The target is the crossover junction endodeoxyribonuclease RusA from an uncultured Caudovirales phage.

Target sequence: MIATLQLPLTPSMNTYWRNFRGRTVLSQAGRDYKLAVQEYVTINNIPSFGSSRLHAIITVFPRDKRKIDLDNRLKGLFDALQDAGVYDDDSQFDLIQIARGKIKPGGGCTIVINELSE

Starting minibinder: ESWIEYYEKISKAARKLYGDGYILIFNPKKNYAVIRSDDDTVLLEASADTFSEVLEIILKKIEEKKQ

Here is the predicted structure of the unmutated complex.
């Protein structure tokens, strides 16, 4: 089983989460992103991989020439995909490949998820 | 102890050393990781008895090369 998702660029960690009275809580931008991912999963009939062993190929497309911290993008992406029911836990990924793509208006993220045999 | 937290540290350090021309490959099942260039040249690699050790070795090697 294989799924290819073309998603909006995740908000940065400084935008996705915020501090409120000493607690880390989900921001409005974080909530909006999770909703967008849930709608994408539903509309495109993205399968649930359950607890299967997985391979992920991720490309992050920056929105401009400024250096963007790519690591801030994956935590929110994986959080949103898990909440949308695409997989149960990020420990399911046995092989992960991550690259930086070309600059793209608005930015974006592509993730290919492959179910590994057995 | 999510691999994502280690990825954040490694990605930040790798960008300082290699710029934008690298690919990170993590294989927790085989306790192996590699950073390679777009032309398939291995820039750094590590293996160990645990994946946490692999990621720590990668970070150490990046820091050593920045000197």
């Amino acid at each position: 089983m294989i799924a290819t998702l073309q998603l909006p660029l995740t908000p940065s960690m400084n935008t996705y989460w915020r501090n409120f009275r000493g607690r880390t809580v989900l921001s409005q931008a974080g909530r909006d992103y999770k909703l967008a991912v849930q709608e994408y999963v539903t509309i495109n009939n993205i399968p649930s991989f359950g607890s299967s062993r997985l391979h992920a190929i991720i490309t992050v497309f920056p929105r401009d020439k400024r250096k963007i911290d790519l690591d801030n993008r994956l935590k929110g992406l994986f959080d949103a995909l898990q909440d949308a029911g695409v997989y149960d836990d990020d420990s399911q990924f046995d092989l992960i490949q991550i690259a930086r793509g070309k600059i793209k208006p608005g930015g974006g993220c592509t993730i290919v998820i492959n179910e590994l045999s057995e | 102890e999510s691999w994502i937290e280690y990825y954040e540290k490694i990605s930040k350090a790798a960008r300082k050393l290699y710029g934008d021309g690298y690919i990170l490959i993590f294989n927790p099942k085989k306790n192996y990781a590699v950073i390679r260039s777009d032309d398939d040249t291995v820039l750094l690699e590590a293996s160990a008895d645990t994946f946490s050790e692999v990621l720590e070795i990668i970070l150490k090697k990046i820091e050593e090369k920045k000197q």

Every structure described here, and every gain, loss or tie, is a computational estimate rather than a measurement.

The first candidate combines E8M, in the binder's first helix, with L24F, in its first strand, and is predicted to bind worse than the starting design. M8 rests against target D71 as the glutamate did, and F24 keeps the backbone hydrogen bond to target I98. Neither hydrophobic side chain finds a new partner, while binder P28 loses contact with target I96.

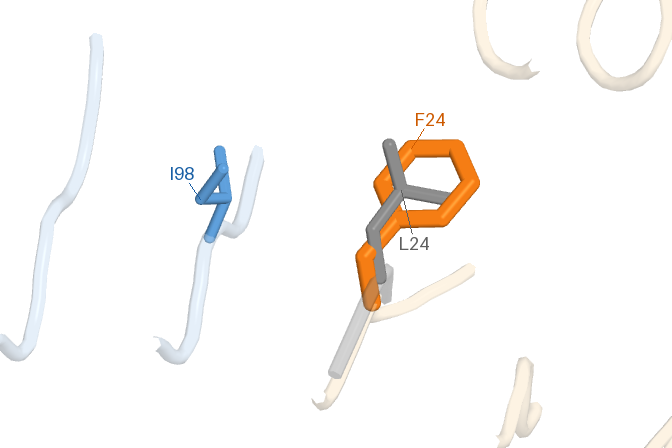
L24F beside target I98, with the old side chain in gray, the new one in orange and target residues in blue. The close-ups each come from a single predicted structure, whose polar contacts are dashed; the text goes by what most predictions agree on, which may be fewer bonds.

S2D, in the N-terminal loop, together with Y7M, in the first helix, is predicted to destabilize the complex. Position 2 has no steady contact either way. Y7 lies against target D71, L74 and I98, whereas methionine reaches only I96, and binder W3, F26 and P28 also lose packing. Removing the ring is the likelier cause, though the substitutions are not separated.

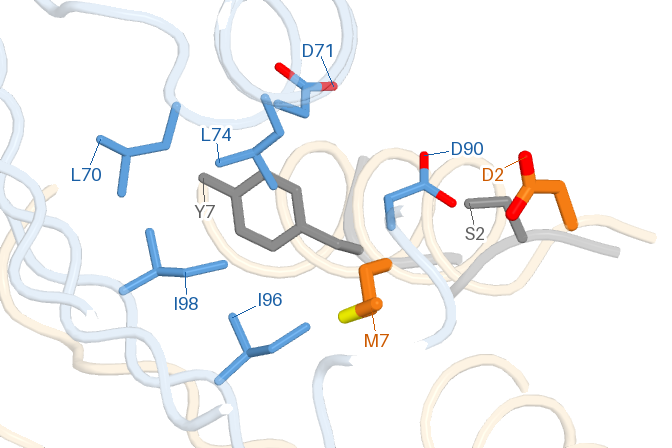
Y7M and S2D, with target L70, D71, L74, D90, I96 and I98.

With W3L, early in the first helix, the candidate is far less likely to bind, by the model. The parent's tryptophan covers target F78 and I96, and the leucine variant cannot be placed reliably on the target. Leucine is probably too small for this hydrophobic patch.

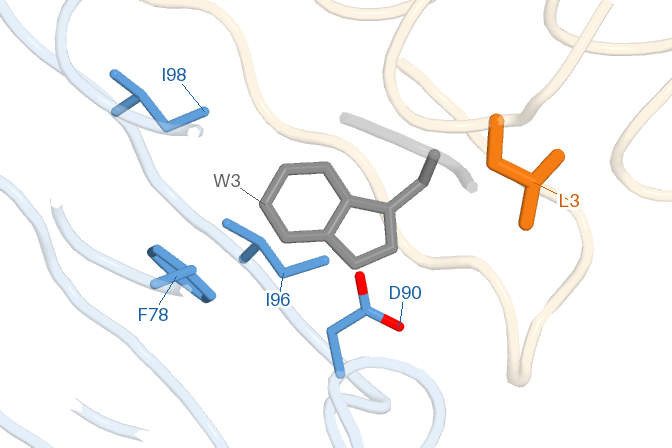
W3L laid onto the parent's pose, with target F78, D90, I96 and I98.

Pairing Y7R in the helix with F26I in the first strand is strongly disfavored by the calculation. No dependable binding mode emerges. In the parent, both rings meet hydrophobic target side chains, Y7 at L74 and I98 and F26 at I96, so either loss could be responsible.

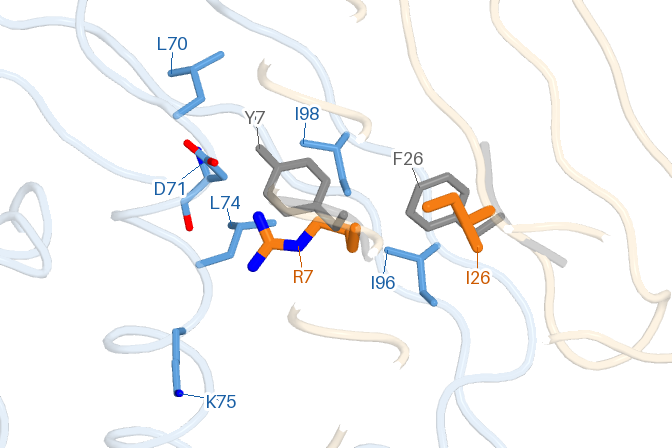
Y7R and F26I laid onto the parent's pose, with target L70, D71, L74, K75, I96 and I98.

I23V, in the first strand, leaves predicted binding about the same, and the parent stays. Isoleucine packs against target Q97, while the shorter valine only grazes I98 and A99. That packing appears to contribute little.

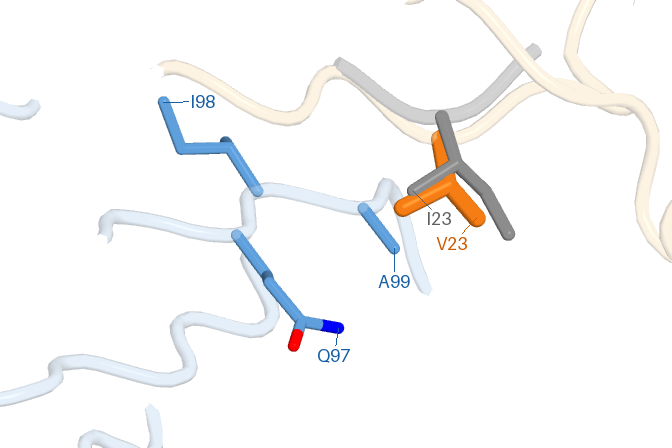
I23V, with target Q97, I98 and A99.

E8P, in the first helix, is predicted to bind better and becomes the parent. The glutamate sat against target D71, whereas proline just brushes D71 and N72. Binder W3 gains contact with target I98, and binder E5 forms a salt bridge with target K75. Removing an acid beside an acid may help, but methionine did that too, alongside L24F, without benefit. Proline may instead adjust how the helix sits.

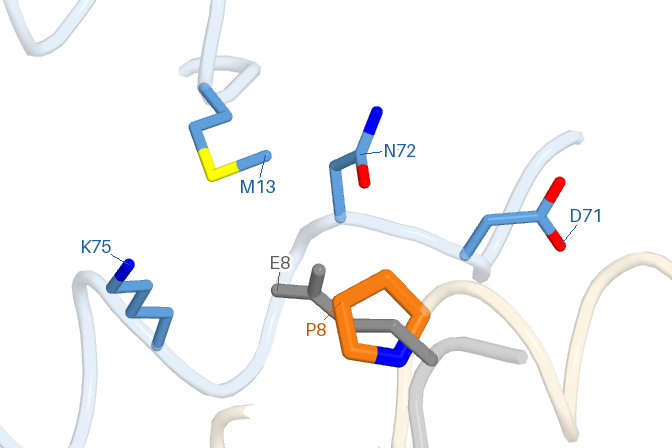
E8P, with target M13, D71, N72 and K75.

The next candidate carries S11D in the helix and L24M in the strand, and is predicted to bind much more tightly. Serine hydrogen-bonded to target D71; aspartate instead packs against target L70, hydrogen-bonds to its backbone and forms a salt bridge with R100, which binder D20 gives up. M24 keeps the backbone bond to target I98 and adds side-chain packing there. Binder Y7 also gains packing on target L70 and hydrogen bonds to the backbone of D71 and R73. The aspartate plausibly anchors the helix, though this candidate cannot divide the credit. Both substitutions join P8 in the new parent.

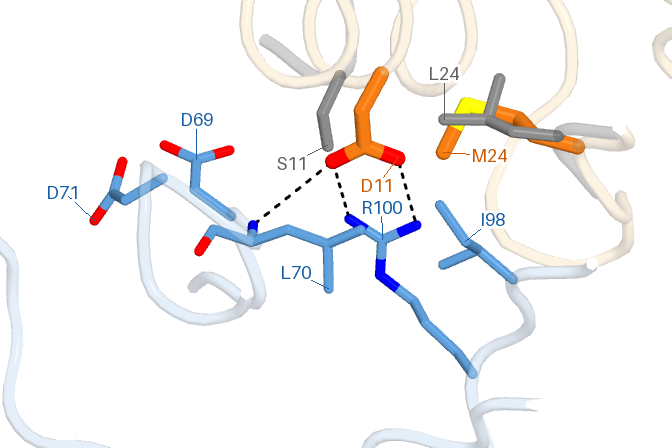
L24M and S11D, with target D69, L70, D71, I98 and R100.

I23V with R36E, in the second strand, is predicted to bind more weakly. Valine retains the contacts with target Q97 and A99, and position 36 has no lasting contact before or after. Binder D11 now lies close to the like-charged target D69, and binder W3 loses target L74. The earlier neutral result for I23V casts suspicion on the charge reversal, but its own contacts offer no explanation.

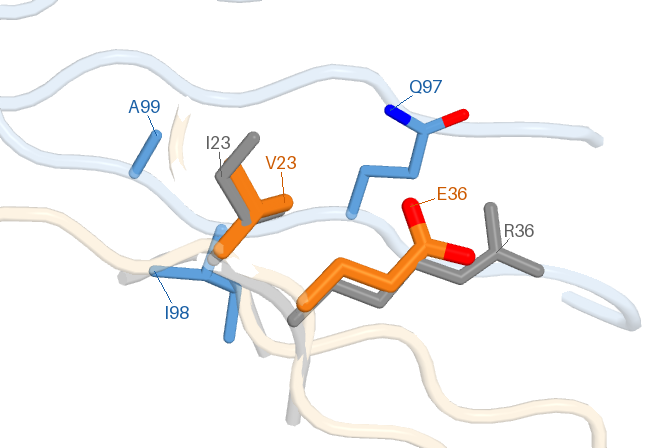
The I23V and R36E candidate, with target Q97, I98 and A99.

The calculation strongly disfavors F26R. This strand phenylalanine pairs its backbone with target I96 and lays its ring on I96 and I98; with arginine, the model finds no convincing arrangement of the complex. A charged side chain is presumably costly on so hydrophobic a surface.

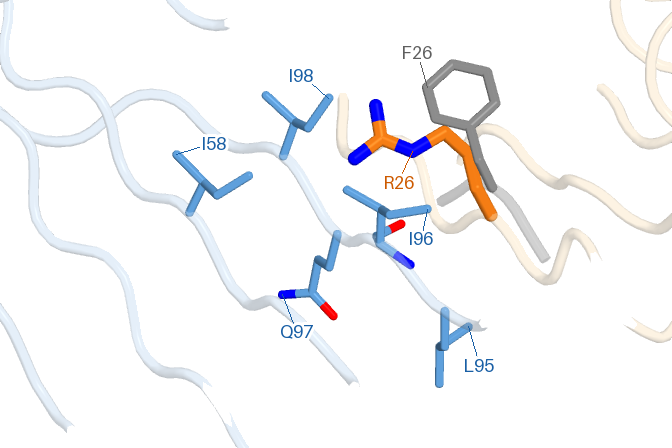
F26R laid onto the parent's pose, with target I58, L95, I96, Q97 and I98.

Y7Q is predicted to bind far worse. In this parent, the tyrosine nestles against target L70, D71, N72 and L74 and hydrogen-bonds to the backbone of D71, R73 and L74. Glutamine keeps only the packing on L74, suggesting that a flexible polar group cannot stand in for the ring.

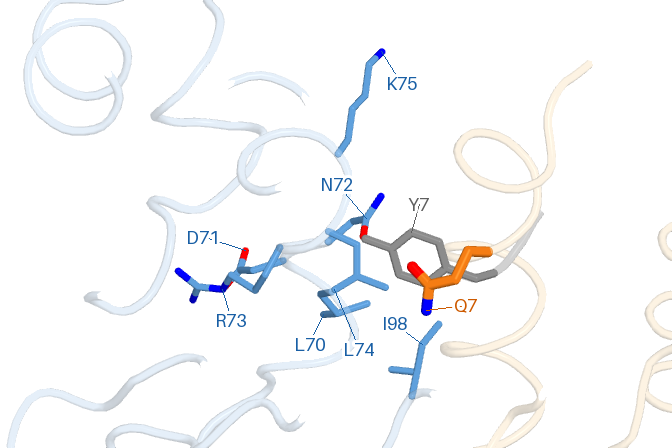
Y7Q, with target L70, D71, N72, R73, L74, K75 and I98.

A large predicted destabilization of the complex follows D11W. Tryptophan spreads over target V60, L70, I98, A99 and R100, but forfeits the hydrogen bond to L70 and the salt bridge with R100. On the binder's strand, Y22 loses its hydrogen bond to target R100 and I23 its contact with A99. Broader packing apparently cannot replace the aspartate's polar interactions.

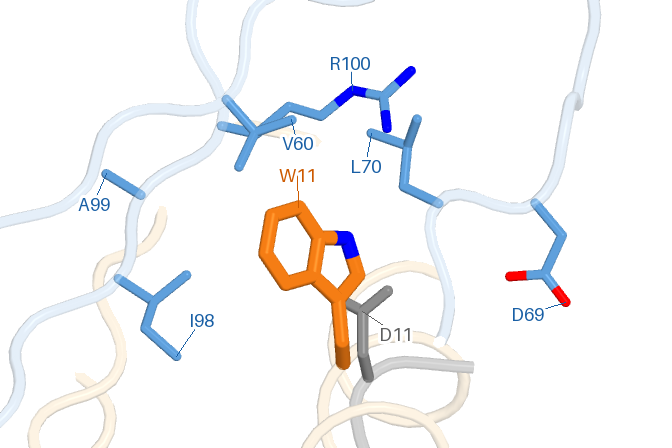
D11W, with target V60, D69, L70, I98, A99 and R100.

I23V, tried alone on the current parent, makes no appreciable difference to predicted binding and is not kept. Valine holds target Q97 and lets go of A99. This tolerance again points to R36E, alone or in combination, as the source of the paired candidate's decline.

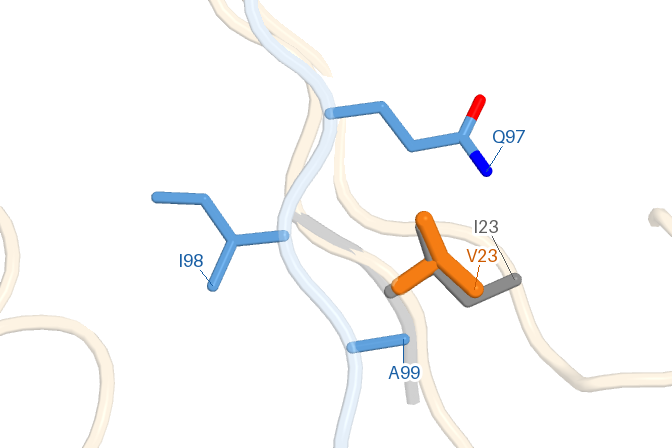
I23V, with target Q97, I98 and A99.

With N27R, in the first strand, the candidate is about as likely to bind, by the model, and the parent stands. Arginine packs on target L95 just as asparagine did. Binder K29 leaves target D94 and approaches the like-charged R53, and binder I23 loses target A99, all at little apparent cost.

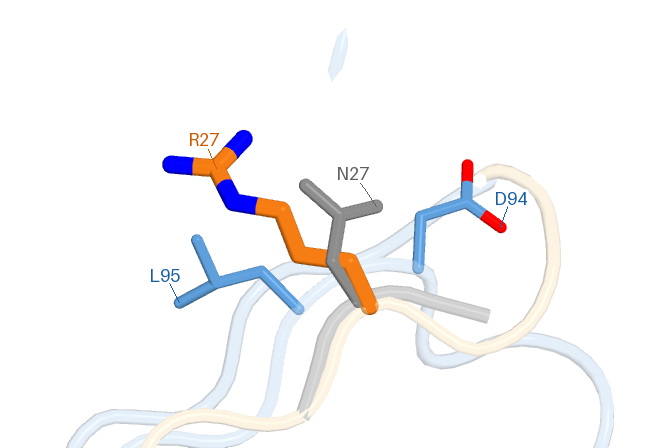
N27R, with target D94 and L95.

Y22F, also in that strand, is neither favored nor disfavored by the calculation and is not carried forward. Without the hydroxyl, the hydrogen bond to target R100 disappears and the ring only skims I98, A99 and R100. Binder D11 also comes close to target D69. The lost bond seems dispensable, so it probably does not explain the D11W result.

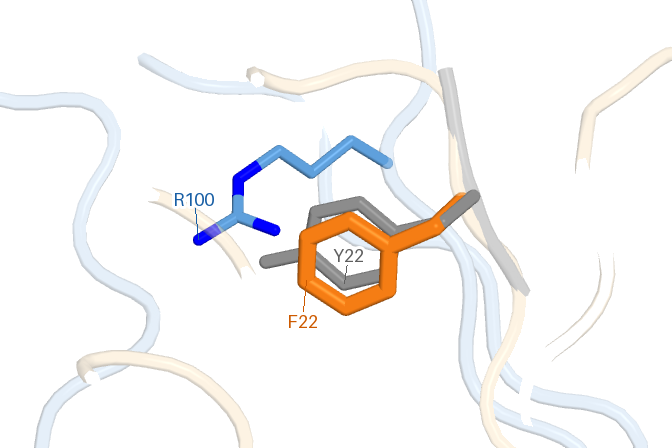
Y22F beside target R100.

Together, D11F and M24F are predicted to bind much more weakly. F24 preserves both the backbone bond and the packing with target I98. F11 touches target L70 and D71 but makes neither the hydrogen bond nor the salt bridge, and binder Y7 loses its contact with L70. The resemblance to D11W implicates position 11, without clearing M24F.

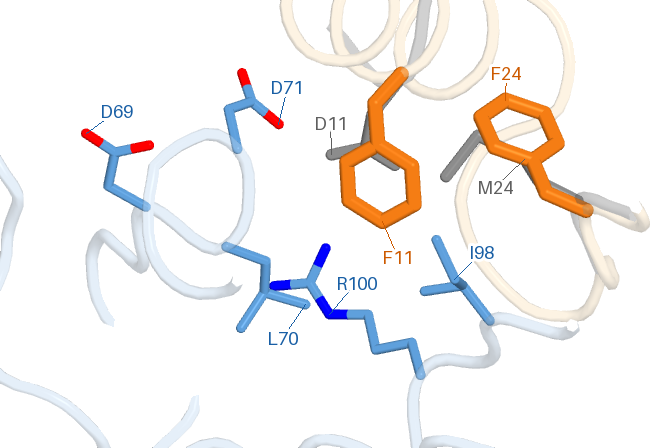
D11F and M24F, with target D69, L70, D71, I98 and R100.

Shortening two isoleucines, through I4V in the helix and I23V in the strand, gives a candidate predicted to bind worse. I4 spans target L74, K75 and F78, but valine reaches only K75. Binder Y7 also loses its bond to the backbone of target R73, and binder F26 its packing on I96. Since V23 keeps its contacts and is neutral alone, the loss probably comes from position 4.

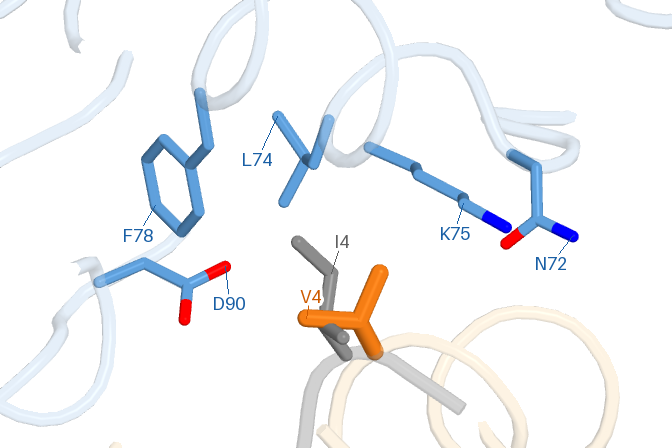
I4V, with target N72, L74, K75, F78 and D90.

Y7F with M24V is predicted to bind about as well as the parent, which is retained. Phenylalanine gives up the tyrosine's hydrogen bonds yet packs on target L70, L74 and I98. V24 keeps the backbone bond to I98 without the side-chain contact. Unless the substitutions offset each other, the ring matters more than its hydroxyl, and the earlier large gain owes more to S11D than to L24M.

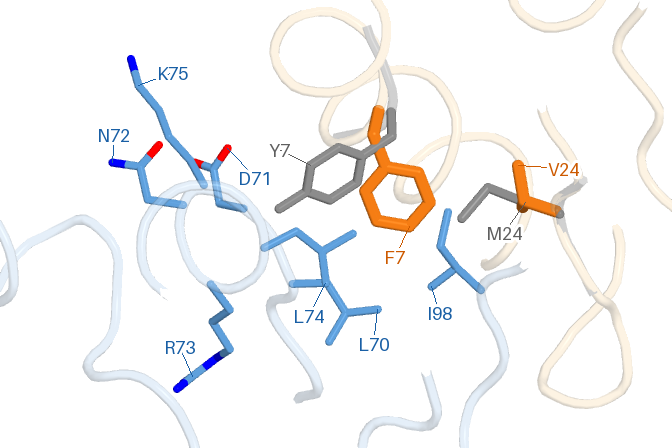
Y7F and M24V, with target L70, D71, N72, R73, L74, K75 and I98.

Combining W3L and D11A makes binding far less likely, by the model. Leucine keeps target L74 and I96 but misses F78 and I98, while alanine merely rests on D71. Binder D20 resumes its salt bridge with target R100, but binder E5 loses its bridge to K75 and Y7 its bonds to the D71 and R73 backbone. Both positions are sensitive in other candidates, so both may contribute.

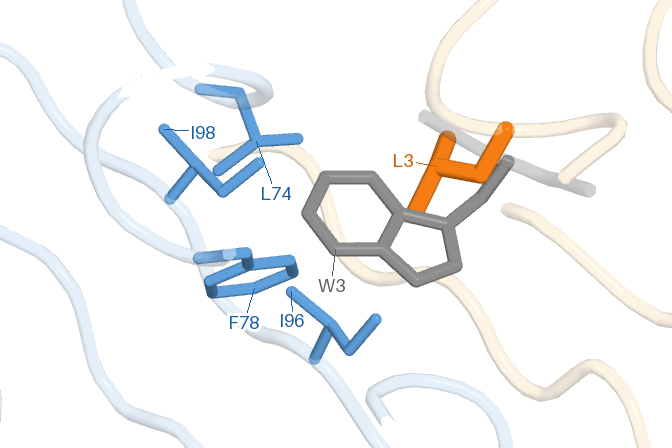
W3L, with target L74, F78, I96 and I98.

Y7H is disfavored by the calculation. Histidine touches target L70, L74 and I98, as phenylalanine does, and likewise lacks the tyrosine's hydrogen bonds. The contacts therefore do not explain the difference, although a smaller, more polar ring may suit these hydrophobic neighbors less well.

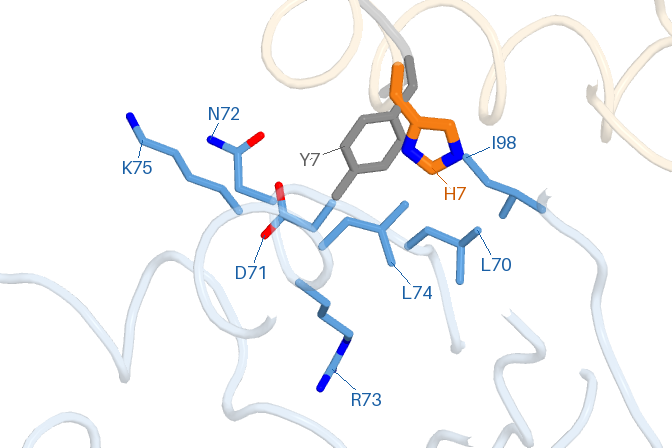
Y7H, with target L70, D71, N72, R73, L74, K75 and I98.

The best design overall carries E8P, S11D and L24M. It is predicted to bind far better than the starting design, and its interface is modelled with confidence.

Final design: ESWIEYYPKIDKAARKLYGDGYIMIFNPKKNYAVIRSDDDTVLLEASADTFSEVLEIILKKIEEKKQ

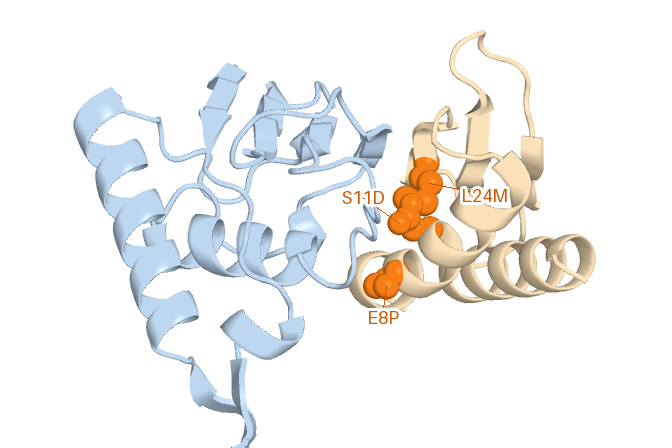
The final complex, with the target in pale blue, the binder in pale orange and the side chains changed from the start as orange spheres.

The predictions favor a binder that pairs a strand with the target's backbone at I96 and I98 and lays a helix over the neighboring hydrophobic surface of L70, L74 and F78. That surface calls for tryptophan at binder position 3, isoleucine rather than valine at 4, tyrosine or phenylalanine at 7, and phenylalanine at 26. Proline is favored at 8, beside target D71. Position 11 does best with aspartate, which can engage both the target's L70 backbone and R100.

There is more freedom along the rest of the strand, where the model tolerates F22, V23, R27 and, alongside F7, V24. The changes to avoid are shrinking the side chains at 3 and 4, putting glutamine or histidine at 7, introducing a charge at 26, and trading the aspartate at 11 for a hydrophobic residue, even one that touches more of the target.